Q: The target is an AbiJ N-terminal domain-containing protein from Brevundimonas.

Target sequence: MYLDPHSGKRVLQIARVAGDKFTEGKWLELGLLTNSHDIVTGHSRLLRSLSWGDPDYPDNVLAVLTQIVARDEANLGIIENYLSGEIEPEGENISTEKSKGRLITFCPAVFDVPEEGVDPKLIAVMMPFDGFSPVYEAITGACQIAGLRAQRADDIWDHQTIIQDVFSLIFRSRAVVCDYTGRNPNVFYEAGIAHTLGKTVIPITQHPSDVPFDVSHHRYIRYLNNSEGLETMKKQLIRKLQSLRS

Starting minibinder: SKEAEYERLLRRQESARRGIELAAEEYGSDSPDSYFNKGYTKEQRENLRQFFLEVLEQVDAFFDALLEEVKS

A model of the two together, with the target as the first chain:
């Protein structure tokens, strides 16, 4: 059973998403859509390892998806389309969305789209600047523990520029951490761009009333700005960031 | 399903719009207590508000294209 390197990378991506998000029902539905119900139900470990939460489940996911794609390479596109609502944009062209085999790109007239693609280890941090150094240190530490790199937009904003460098940072990032403390309008804007580009937005705040989105759309991290509160926020953030890499 | 994908895109558009709208509202505020209007003239704040509204139009055009593609 052989896949070319391009198809192999795509299979690895769909396996990560399916492994993280699929229920038994979604597996059965996918099997029907790919004419591979026999592969899904016939695999001795896939649905059992899902049900029991066994550590071999990710390997079983990869094996099953590889078999489905090897049966008919057209299944790769069918699986990707099935997952379209669950897949974060990936790779070097994050401004682009897949839709029915066509790529639709957000290219606003006021920005240049960077030629370099998404850095899968980069976390953009959108936050107030003054008085937030300990918060940023906690975020940076959480990213490092999760194998990621934080970068803040602290030197980019001035009053005459709604800034290409901030857009480029968000575009290049894997995900965005937004601190809504104090209702900073630049952070609101940056979150809006991140959502437009299909980035995962991880909201944090010292004051829940500063978060503009309801809890059902986004789960946010509330934290106290003291040593204990920052350590607690760091631990919660690590868990969230680790889920992005799976 | 097409319906689930359409609704997911609508929710994502709502989140994108909400952030940009709030930015425009905050810069358009004449509140004397606004921390974020410190150091900006009224003209500079209005220019920022207009910029955010222009970006919002382009965001809406982008989502219109995505939503139409899902429907077709």
């Amino acid at each position: 059973m052989y896949l070319d390197p391009h198809s192999g990378k795509r299979v690895l991506q769909i396996a990560r998403v399916a492994g993280d998000k699929f229920t038994e029902g979604k597996w059965l539905e996918l099997g029907l859509l790919t004419n591979s119900h026999d592969i899904v139900t016939g695999h001795s470990r896939l649905l059992r390892s899902l049900s029991w939460g066994d550590p071999d489940y990710p390997d079983n996911v990869l094996a099953v998806l590889t078999q489905i794609v090897a049966r008919d390479e057209a299944n790769l596109g069918i699986i990707e389309n099935y997952l379209s609502g669950e897949i974060e944009p990936e790779g070097e062209n994050i401004s682009t969305e897949k839709s029915k085999g066509r790529l639709i790109t957000f290219c606003p007239a006021v920005f240049d789209v960077p030629e370099e693609g998404v850095d899968p280890k980069l976390i953009a941090v959108m936050m107030p600047f003054d008085g937030f150094s300990p918060v940023y240190e906690a975020i940076t530490g959480a990213c490092q523990i999760a194998g990621l790199r934080a970068q803040r937009a602290d030197d980019i904003w001035d009053h005459q520029t709604i800034i290409q460098d901030v857009f480029s940072l968000i575009f290049r990032s894997r995900a965005v951490v937004c601190d809504y403390t104090g209702r900073n309008p630049n952070v609101f804007y940056e979150a809006g761009i991140a959502h437009t580009l299909g980035k995962t937005v991880i909201p944090i705040t010292q004051h829940p009333s500063d978060v503009p989105f309801d809890v059902s759309h986004h789960r946010y991290i509330r934290y106290l700005n003291n040593s204990e509160g920052l350590e607690t926020m760091k631990k919660q953030l690590i868990r969230k960031l680790q889920s992005l890499r799976s | 399903s097409k319906e689930a994908e359409y609704e997911r895109l609508l929710r994502r558009q709502e989140s994108a719009r909400r952030g940009i709208e709030l930015a425009a509202e905050e810069y358009g505020s004449d509140s004397p207590d606004s921390y974020f209007n410190k150091g900006y003239t009224k003209e500079q704040r209005e220019n920022l508000r207009q910029f955010f509204l222009e970006v919002l139009e382009q965001v809406d055009a982008f989502f219109d294209a995505l939503l139409e593609e899902v429907k077709s």

A: All structures and binding changes here are computed predictions, not measurements.

Q: Taking the starting binder as the reference, is binding impaired by mutating its Glu26 to Leu, Phe63 to Thr and Lys71 to Arg?

A: Yes, predicted binding is impaired. Leu26, in the first helix, keeps contact with target Pro185 and Phe188 but gives up the salt bridge to Arg183. In the second helix, Thr63 loses target Thr196, and position 71 stays off the interface. The binder shifts, and its Val59 leaves target Phe106. Any of these losses could matter.

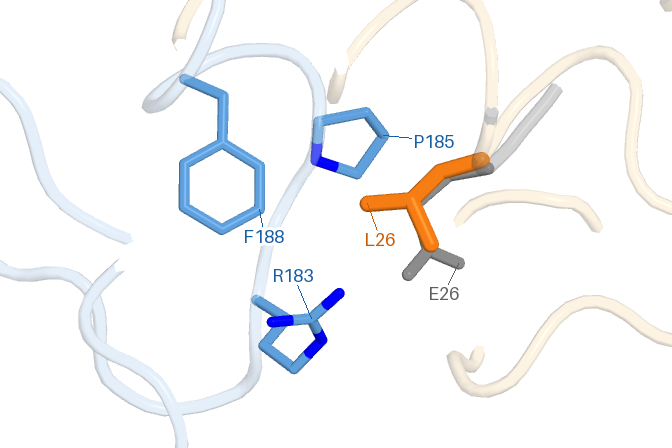
Glu26 to Leu, overlaid with the old side chain gray, the new one orange, and target Arg183, Pro185 and Phe188 blue. Dashes in these pictures mark polar contacts in a single prediction; the discussion ignores those that don't recur across predictions.

Q: Will Glu5 to Tyr, Leu22 to Ile and Phe52 to Tyr let the binder engage the target more strongly?

A: No, far less strongly, by prediction. Ile22 still meets target Phe188 and Pro212, Tyr52 keeps target Tyr189, and Tyr5 only grazes target Glu97. The binder moves, gaining some contacts but losing others, including Arg12's hydrogen bond to the backbone of target Thr196. This does not clearly explain so large a drop.

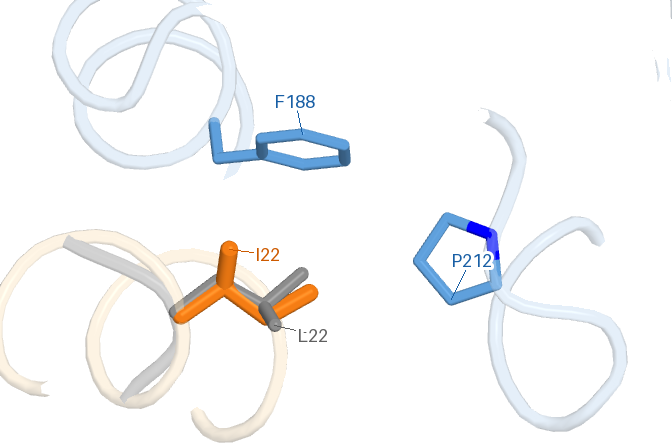
Leu22 to Ile, overlaid beside target Phe188 and Pro212.

Q: Would Lys2 to Trp, Ala16 to Thr, Ala23 to Phe and Lys71 to Tyr likely compromise the binder's hold?

A: Yes, severely, according to the prediction, which yields no reliable placement. In the reference, Ala16 rests against target His195 and Thr196, and Ala23 against target Pro185 and Tyr189. Alanine lets a helix approach closely, so larger side chains may push it away.

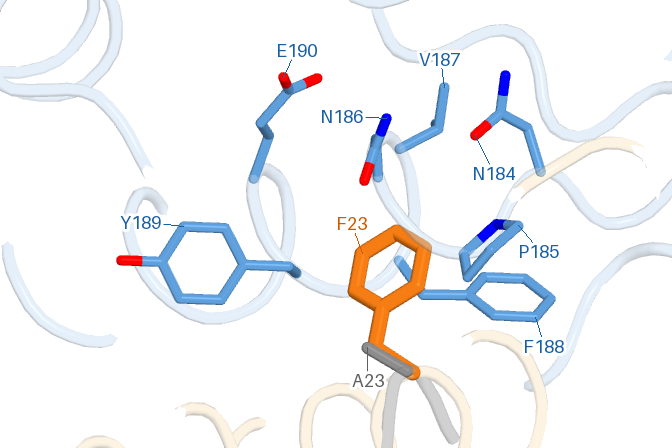
Ala23 to Phe, laid onto the earlier pose near target Pro185, Phe188 and Tyr189.

Q: Can a candidate with Gly19 to Asn, Leu22 to Ala, Val55 to Thr and Phe62 to Tyr out-bind the reference?

A: No, it is predicted to fall far short, with its position uncertain. Ala22 shortens a side chain that covered target Phe188 and Pro212, while Asn19 and Thr55 bring polar groups near target Tyr189. Tyr62 adds a hydroxyl near target Ile104 and Phe106. Weakened hydrophobic packing is plausible, but no mutation is isolated.

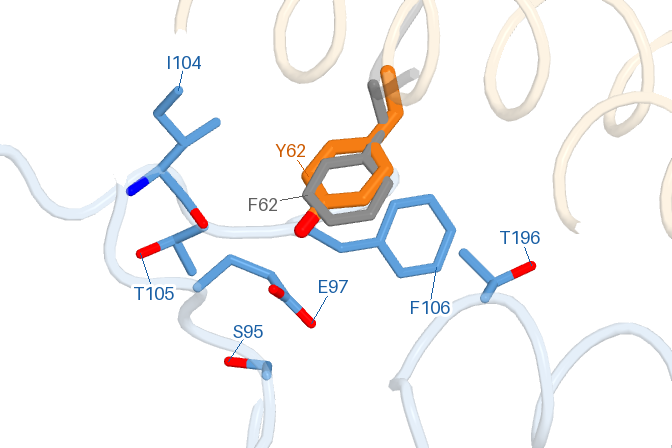
Phe62 to Tyr, laid onto the earlier pose near target Ile104, Phe106 and Thr196.

Q: How would you rate Arg11 to Gln, Leu22 to Asp and Ala23 to Phe for binding?

A: Very harmful, the prediction suggests, and no convincing complex emerges. Arg11 only brushed target His217, so the others are likelier causes. Asp22 puts a charge where leucine met nonpolar target Phe188 and Pro212, and Phe23 again adds bulk at a close contact.

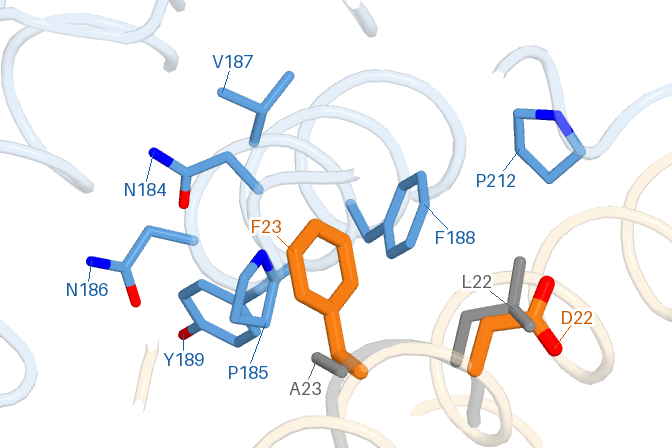
Ala23 to Phe and Leu22 to Asp, laid onto the earlier pose near target Pro185, Phe188 and Pro212.

Q: Suppose Leu22 to Phe, Glu26 to Gln and Glu69 to Gln are introduced. What happens to binding?

A: It is predicted to improve, and this candidate becomes the reference. In a shifted pose, Phe22 lies against target Arg183 and Phe188, where a ring can suit both a cation and an aromatic neighbor. Binder Arg18 also gains target Asp214. Gln26 keeps only target Pro185 and Gln69 disengages, so the salt bridges to target Arg183 and Arg102 appear dispensable in this combination.

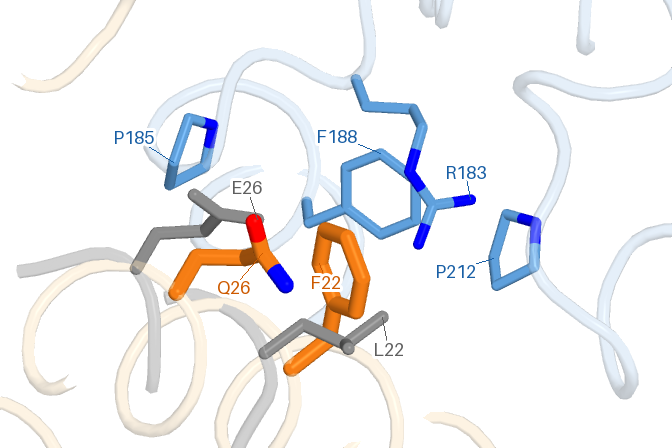
Leu22 to Phe and Glu26 to Gln, with target Arg183, Pro185, Phe188 and Pro212.

Q: Is binding impaired by Ala16 to Leu, Ile20 to Leu, Phe22 to Leu and Glu54 to Val?

A: Yes, modelled binding is greatly impaired, with no dependable pose. Leu16 may crowd target His195 and Thr196, Leu20 changes the shape facing target Tyr189 and Gly192, and Leu22 removes the ring beside target Arg183. Glu54 had no stable contact to lose.

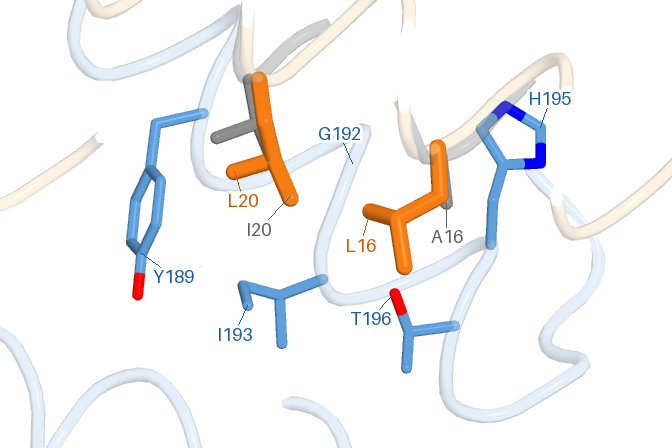
Ala16 to Leu and Ile20 to Leu, laid onto the earlier pose near target Tyr189, Gly192, His195 and Thr196.

Q: Will Phe36 to Tyr, Gln44 to Met, Phe52 to Trp and Phe62 to Tyr strengthen engagement?

A: No, it is expected to be much weaker, and the binder's placement is unresolved. Phe36, in the loop, touched target Pro185, while Phe52 and Phe62 met target Tyr189 and Thr196 respectively; Gln44 had no steady partner. Enlarging these rings together may spoil the fit.

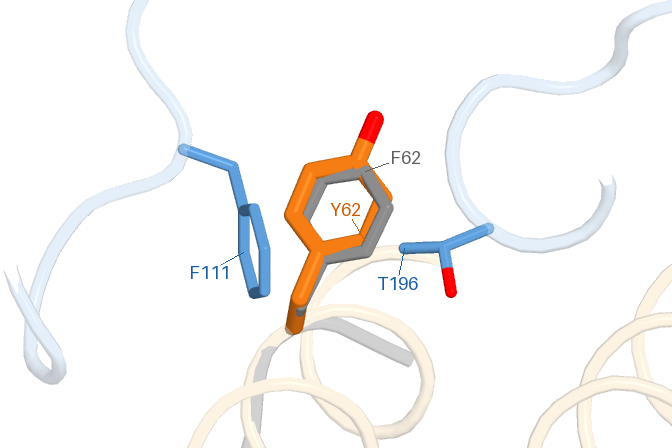
Phe62 to Tyr, laid onto the earlier pose near target Phe111 and Thr196.

Q: Would Gly19 to Phe, Asn47 to Ala and Glu54 to Arg likely loosen the hold?

A: Yes, the computed hold loosens greatly. Where glycine hardly reached the target, Phe19 contacts a pocket that includes target Tyr180, Phe188, His195 and Phe213. Arg54 gains a salt bridge to target Glu29, Ala47 skims target Leu28, and Ile20 loses target Tyr189 as the binder moves. The added contacts do not explain the decline.

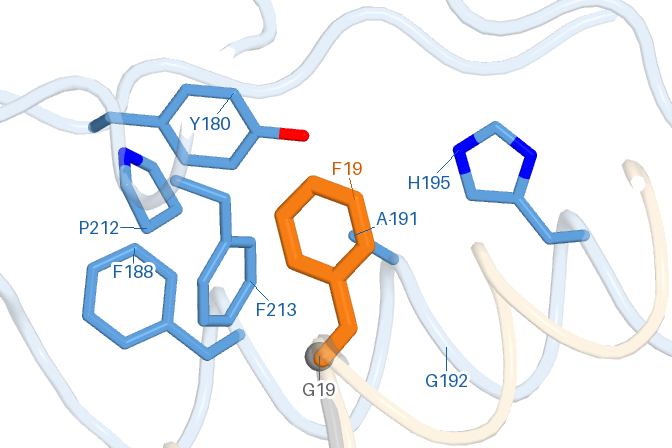
Gly19 to Phe, overlaid among target Tyr180, Phe188, His195 and Phe213.

Q: Can Leu48 to Arg, Gln50 to Trp, Glu54 to Tyr and Phe63 to Asp together beat the reference?

A: No, predicted binding falls far short, without a trustworthy pose. Charges replace the nonpolar contacts of Leu48 with target His159 and Phe63 with target Thr196, and may be costly to bury. Trp50 and Tyr54 add bulk at previously unengaged positions.

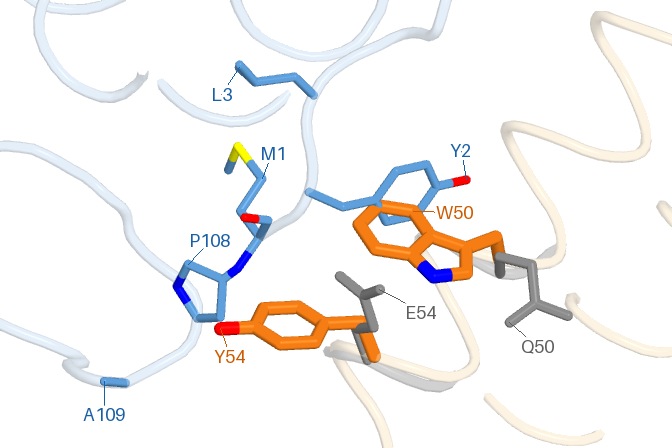
Glu54 to Tyr and Gln50 to Trp, laid onto the earlier pose near target Tyr2, Pro108 and Ala109.

Q: How do Gly19 to Ser, Gln44 to Leu, Glu54 to Asp and Phe63 to Ile rate?

A: Very harmful to predicted binding. Ser19 only skims target residues including Phe188 and His195, perhaps burying a hydroxyl for little return. Ile63 nearly loses target Thr196, and positions 44 and 54 remain unengaged. The shifted binder gains contact between Ala23 and target Phe188, apparently without compensating.

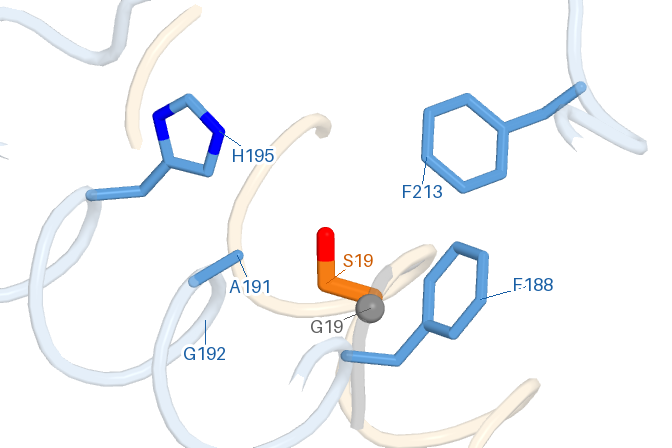
Gly19 to Ser, overlaid near target Phe188, Ala191, Gly192 and His195.

Q: Suppose the binder takes Gly19 to Asn, Phe22 to Glu, Ala23 to Gly and Tyr35 to Pro. What follows?

A: Binding is expected to weaken sharply, with no clear docking position. Glu22 removes the ring against target Arg183 and Phe188, and Asn19 adds polarity nearby. Gly23 loses the methyl facing target Pro185 and Tyr189 and may destabilize the helix. Pro35 could reshape the loop where tyrosine touched target Gly182.

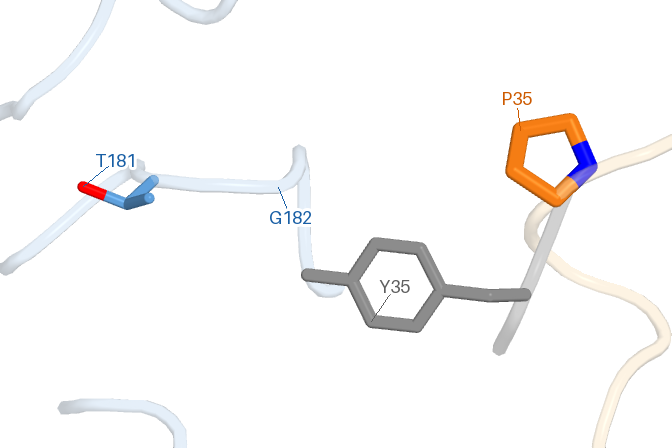
Tyr35 to Pro, laid onto the earlier pose near target Thr181 and Gly182.

Q: Is binding impaired by Arg18 to His, Ile20 to Gln and Glu46 to Met?

A: Yes, heavily in the prediction, which leaves the complex uncertain. His18 may not reach target Asp214 as arginine did, and Gln20 puts an amide where isoleucine covered target Tyr189 and Gly192. Glu46 made no lasting contact.

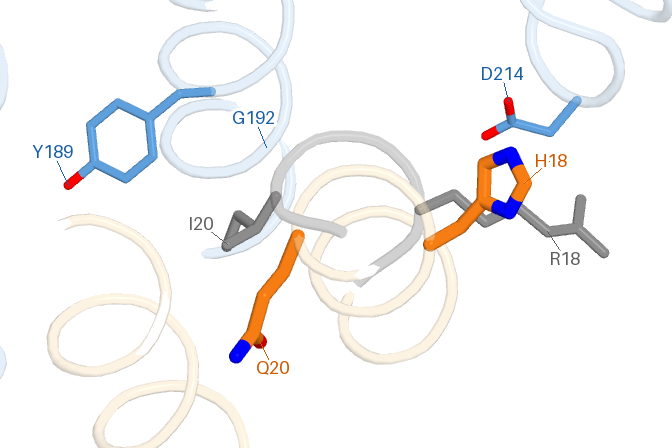
Ile20 to Gln and Arg18 to His, laid onto the earlier pose near target Tyr189, Gly192 and Asp214.

Q: Will Phe22 to Trp, Tyr27 to Gln, Tyr40 to Ser and Phe62 to Gln make the binder engage more strongly?

A: No, modelled engagement is far weaker, with no secure placement. Trp22 may be too large beside target Arg183 and Phe188. Gln27 replaces a tyrosine hydrogen-bonded to target Asn186, and Gln62 removes a ring from target Thr196. Tyr40 had no steady target partner.

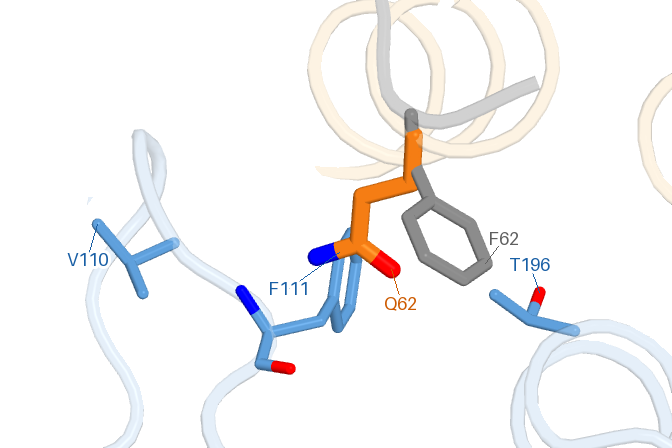
Phe62 to Gln, laid onto the earlier pose near target Val110, Phe111 and Thr196.

Q: Would Ala16 to Arg, Tyr40 to Phe and Glu43 to Gln likely compromise the hold?

A: Yes, the predicted hold suffers greatly, and no firm pose results. Of these positions, only Ala16 steadily touched the target, at His195 and Thr196. Crowding there fits the threonine and leucine results too, though each came with other mutations.

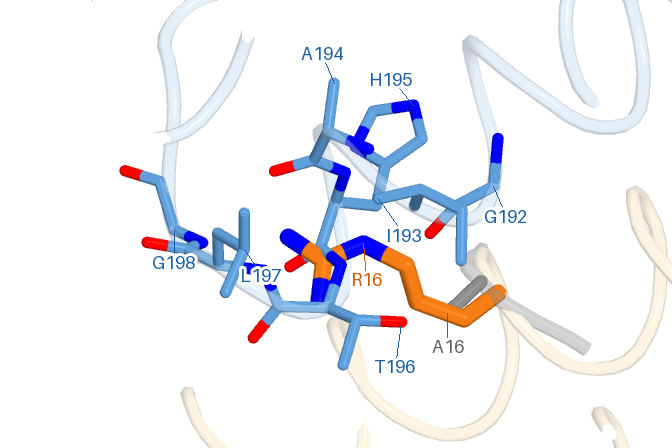
Ala16 to Arg, laid onto the earlier pose near target Gly192, His195 and Thr196.

Q: Can a candidate with Gly19 to Phe, Gln26 to Leu, Phe52 to Thr and Phe62 to Tyr out-bind the reference?

A: Yes, it is predicted to, and it becomes the reference. With the pose shifted, Phe19 fills space glycine left empty among target Tyr180, Phe188, Ala191, His195, Phe213 and Val215. Leu26 extends from target Pro185 to Arg183 and Phe188, and Tyr62 from target Thr196 to Ile104, Thr105 and Phe106. Thr52 largely releases target Tyr189.

Broader hydrophobic burial probably helps. However, Phe19, Leu26 and Tyr62 each appear in losing candidates too, so their value may depend on the accompanying residues.

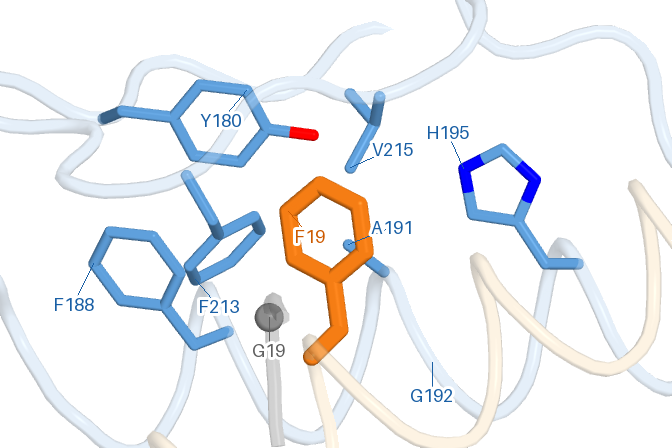
Gly19 to Phe, with target Tyr180, Phe188, His195, Phe213 and Val215.

Q: How would you rate Phe19 to Tyr, Ile20 to Arg, Val55 to Trp and Gln58 to Tyr?

A: Very harmful to computed binding, with no credible pose. Tyr19 adds a hydroxyl in a largely nonpolar pocket, while Arg20 and Trp55 may crowd target Gly192 and Tyr189. Tyr58 removes the glutamine that hydrogen-bonded to the backbone of target Ala109.

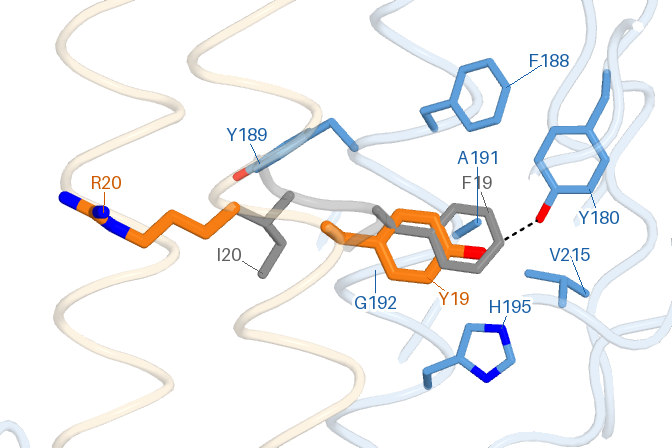
Phe19 to Tyr and Ile20 to Arg, with target Tyr180, Phe188, Gly192 and His195.

Q: Suppose Ile20 to Thr, Phe22 to Val and Ala65 to Asn are introduced. What happens to binding?

A: It is predicted to weaken greatly. Thr20 scarcely reaches target Gly192, and Val22 keeps target Phe188 but loses Arg183, Pro212 and Phe213. Position 65 remains unengaged, while the binder shifts and Gln58 loses its packing against target Ala109. The smaller side chains probably leave the hydrophobic surface poorly covered.

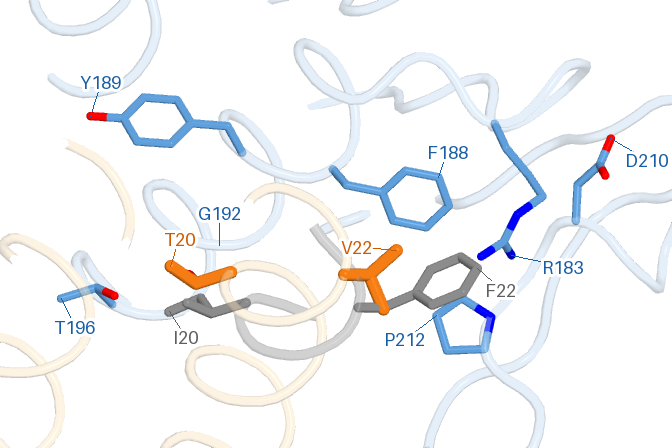
Phe22 to Val and Ile20 to Thr, with target Arg183, Phe188, Gly192 and Pro212.

Q: Which design is best overall?

A: The predictions favor the one carrying Gly19 to Phe, Leu22 to Phe, Glu26 to Leu, Phe52 to Thr, Phe62 to Tyr and Glu69 to Gln. It ranks above the start, and its interface is modelled with confidence.

Final sequence: SKEAEYERLLRRQESARRFIEFAAELYGSDSPDSYFNKGYTKEQRENLRQFTLEVLEQVDAYFDALLEQVKS

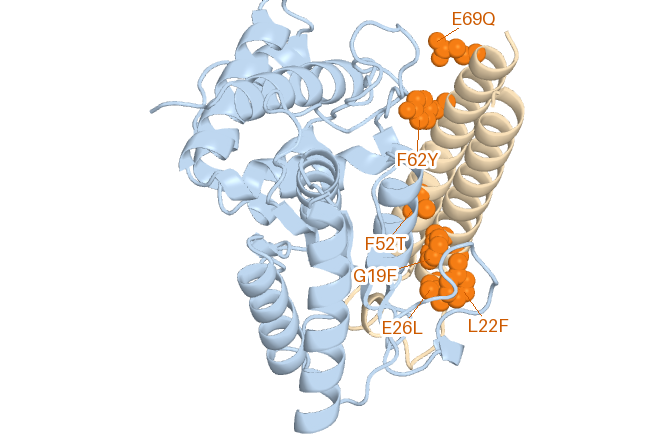
The final complex, with the target pale blue, the binder pale orange and side chains that differ from the start as orange spheres.

Q: What does this target want from a binder?

A: The predictions favor a first helix with a largely hydrophobic face: Phe19 in the pocket around target Tyr180, Phe188 and Phe213, Phe22 and Leu26 over target Arg183 and Phe188, and Ile20 against target Gly192. Small alanines at 16 and 23 seem to permit that close approach. On the second helix, Phe51, Val55, Val59, Tyr62 and Phe63 cover the target loop around Phe106 and Val110, along with target Tyr189 and Thr196. Binder Arg12, Arg18 and Gln58 hydrogen-bond to the target's backbone, and Tyr27 to target Asn186.

The predictions disfavor candidates with bulk at binder positions 16 or 23, polar residues at 19 or 20, small or acidic ones at 22, or a replaced Phe63. Because the mutations always come in groups, these preferences are inferences from combinations.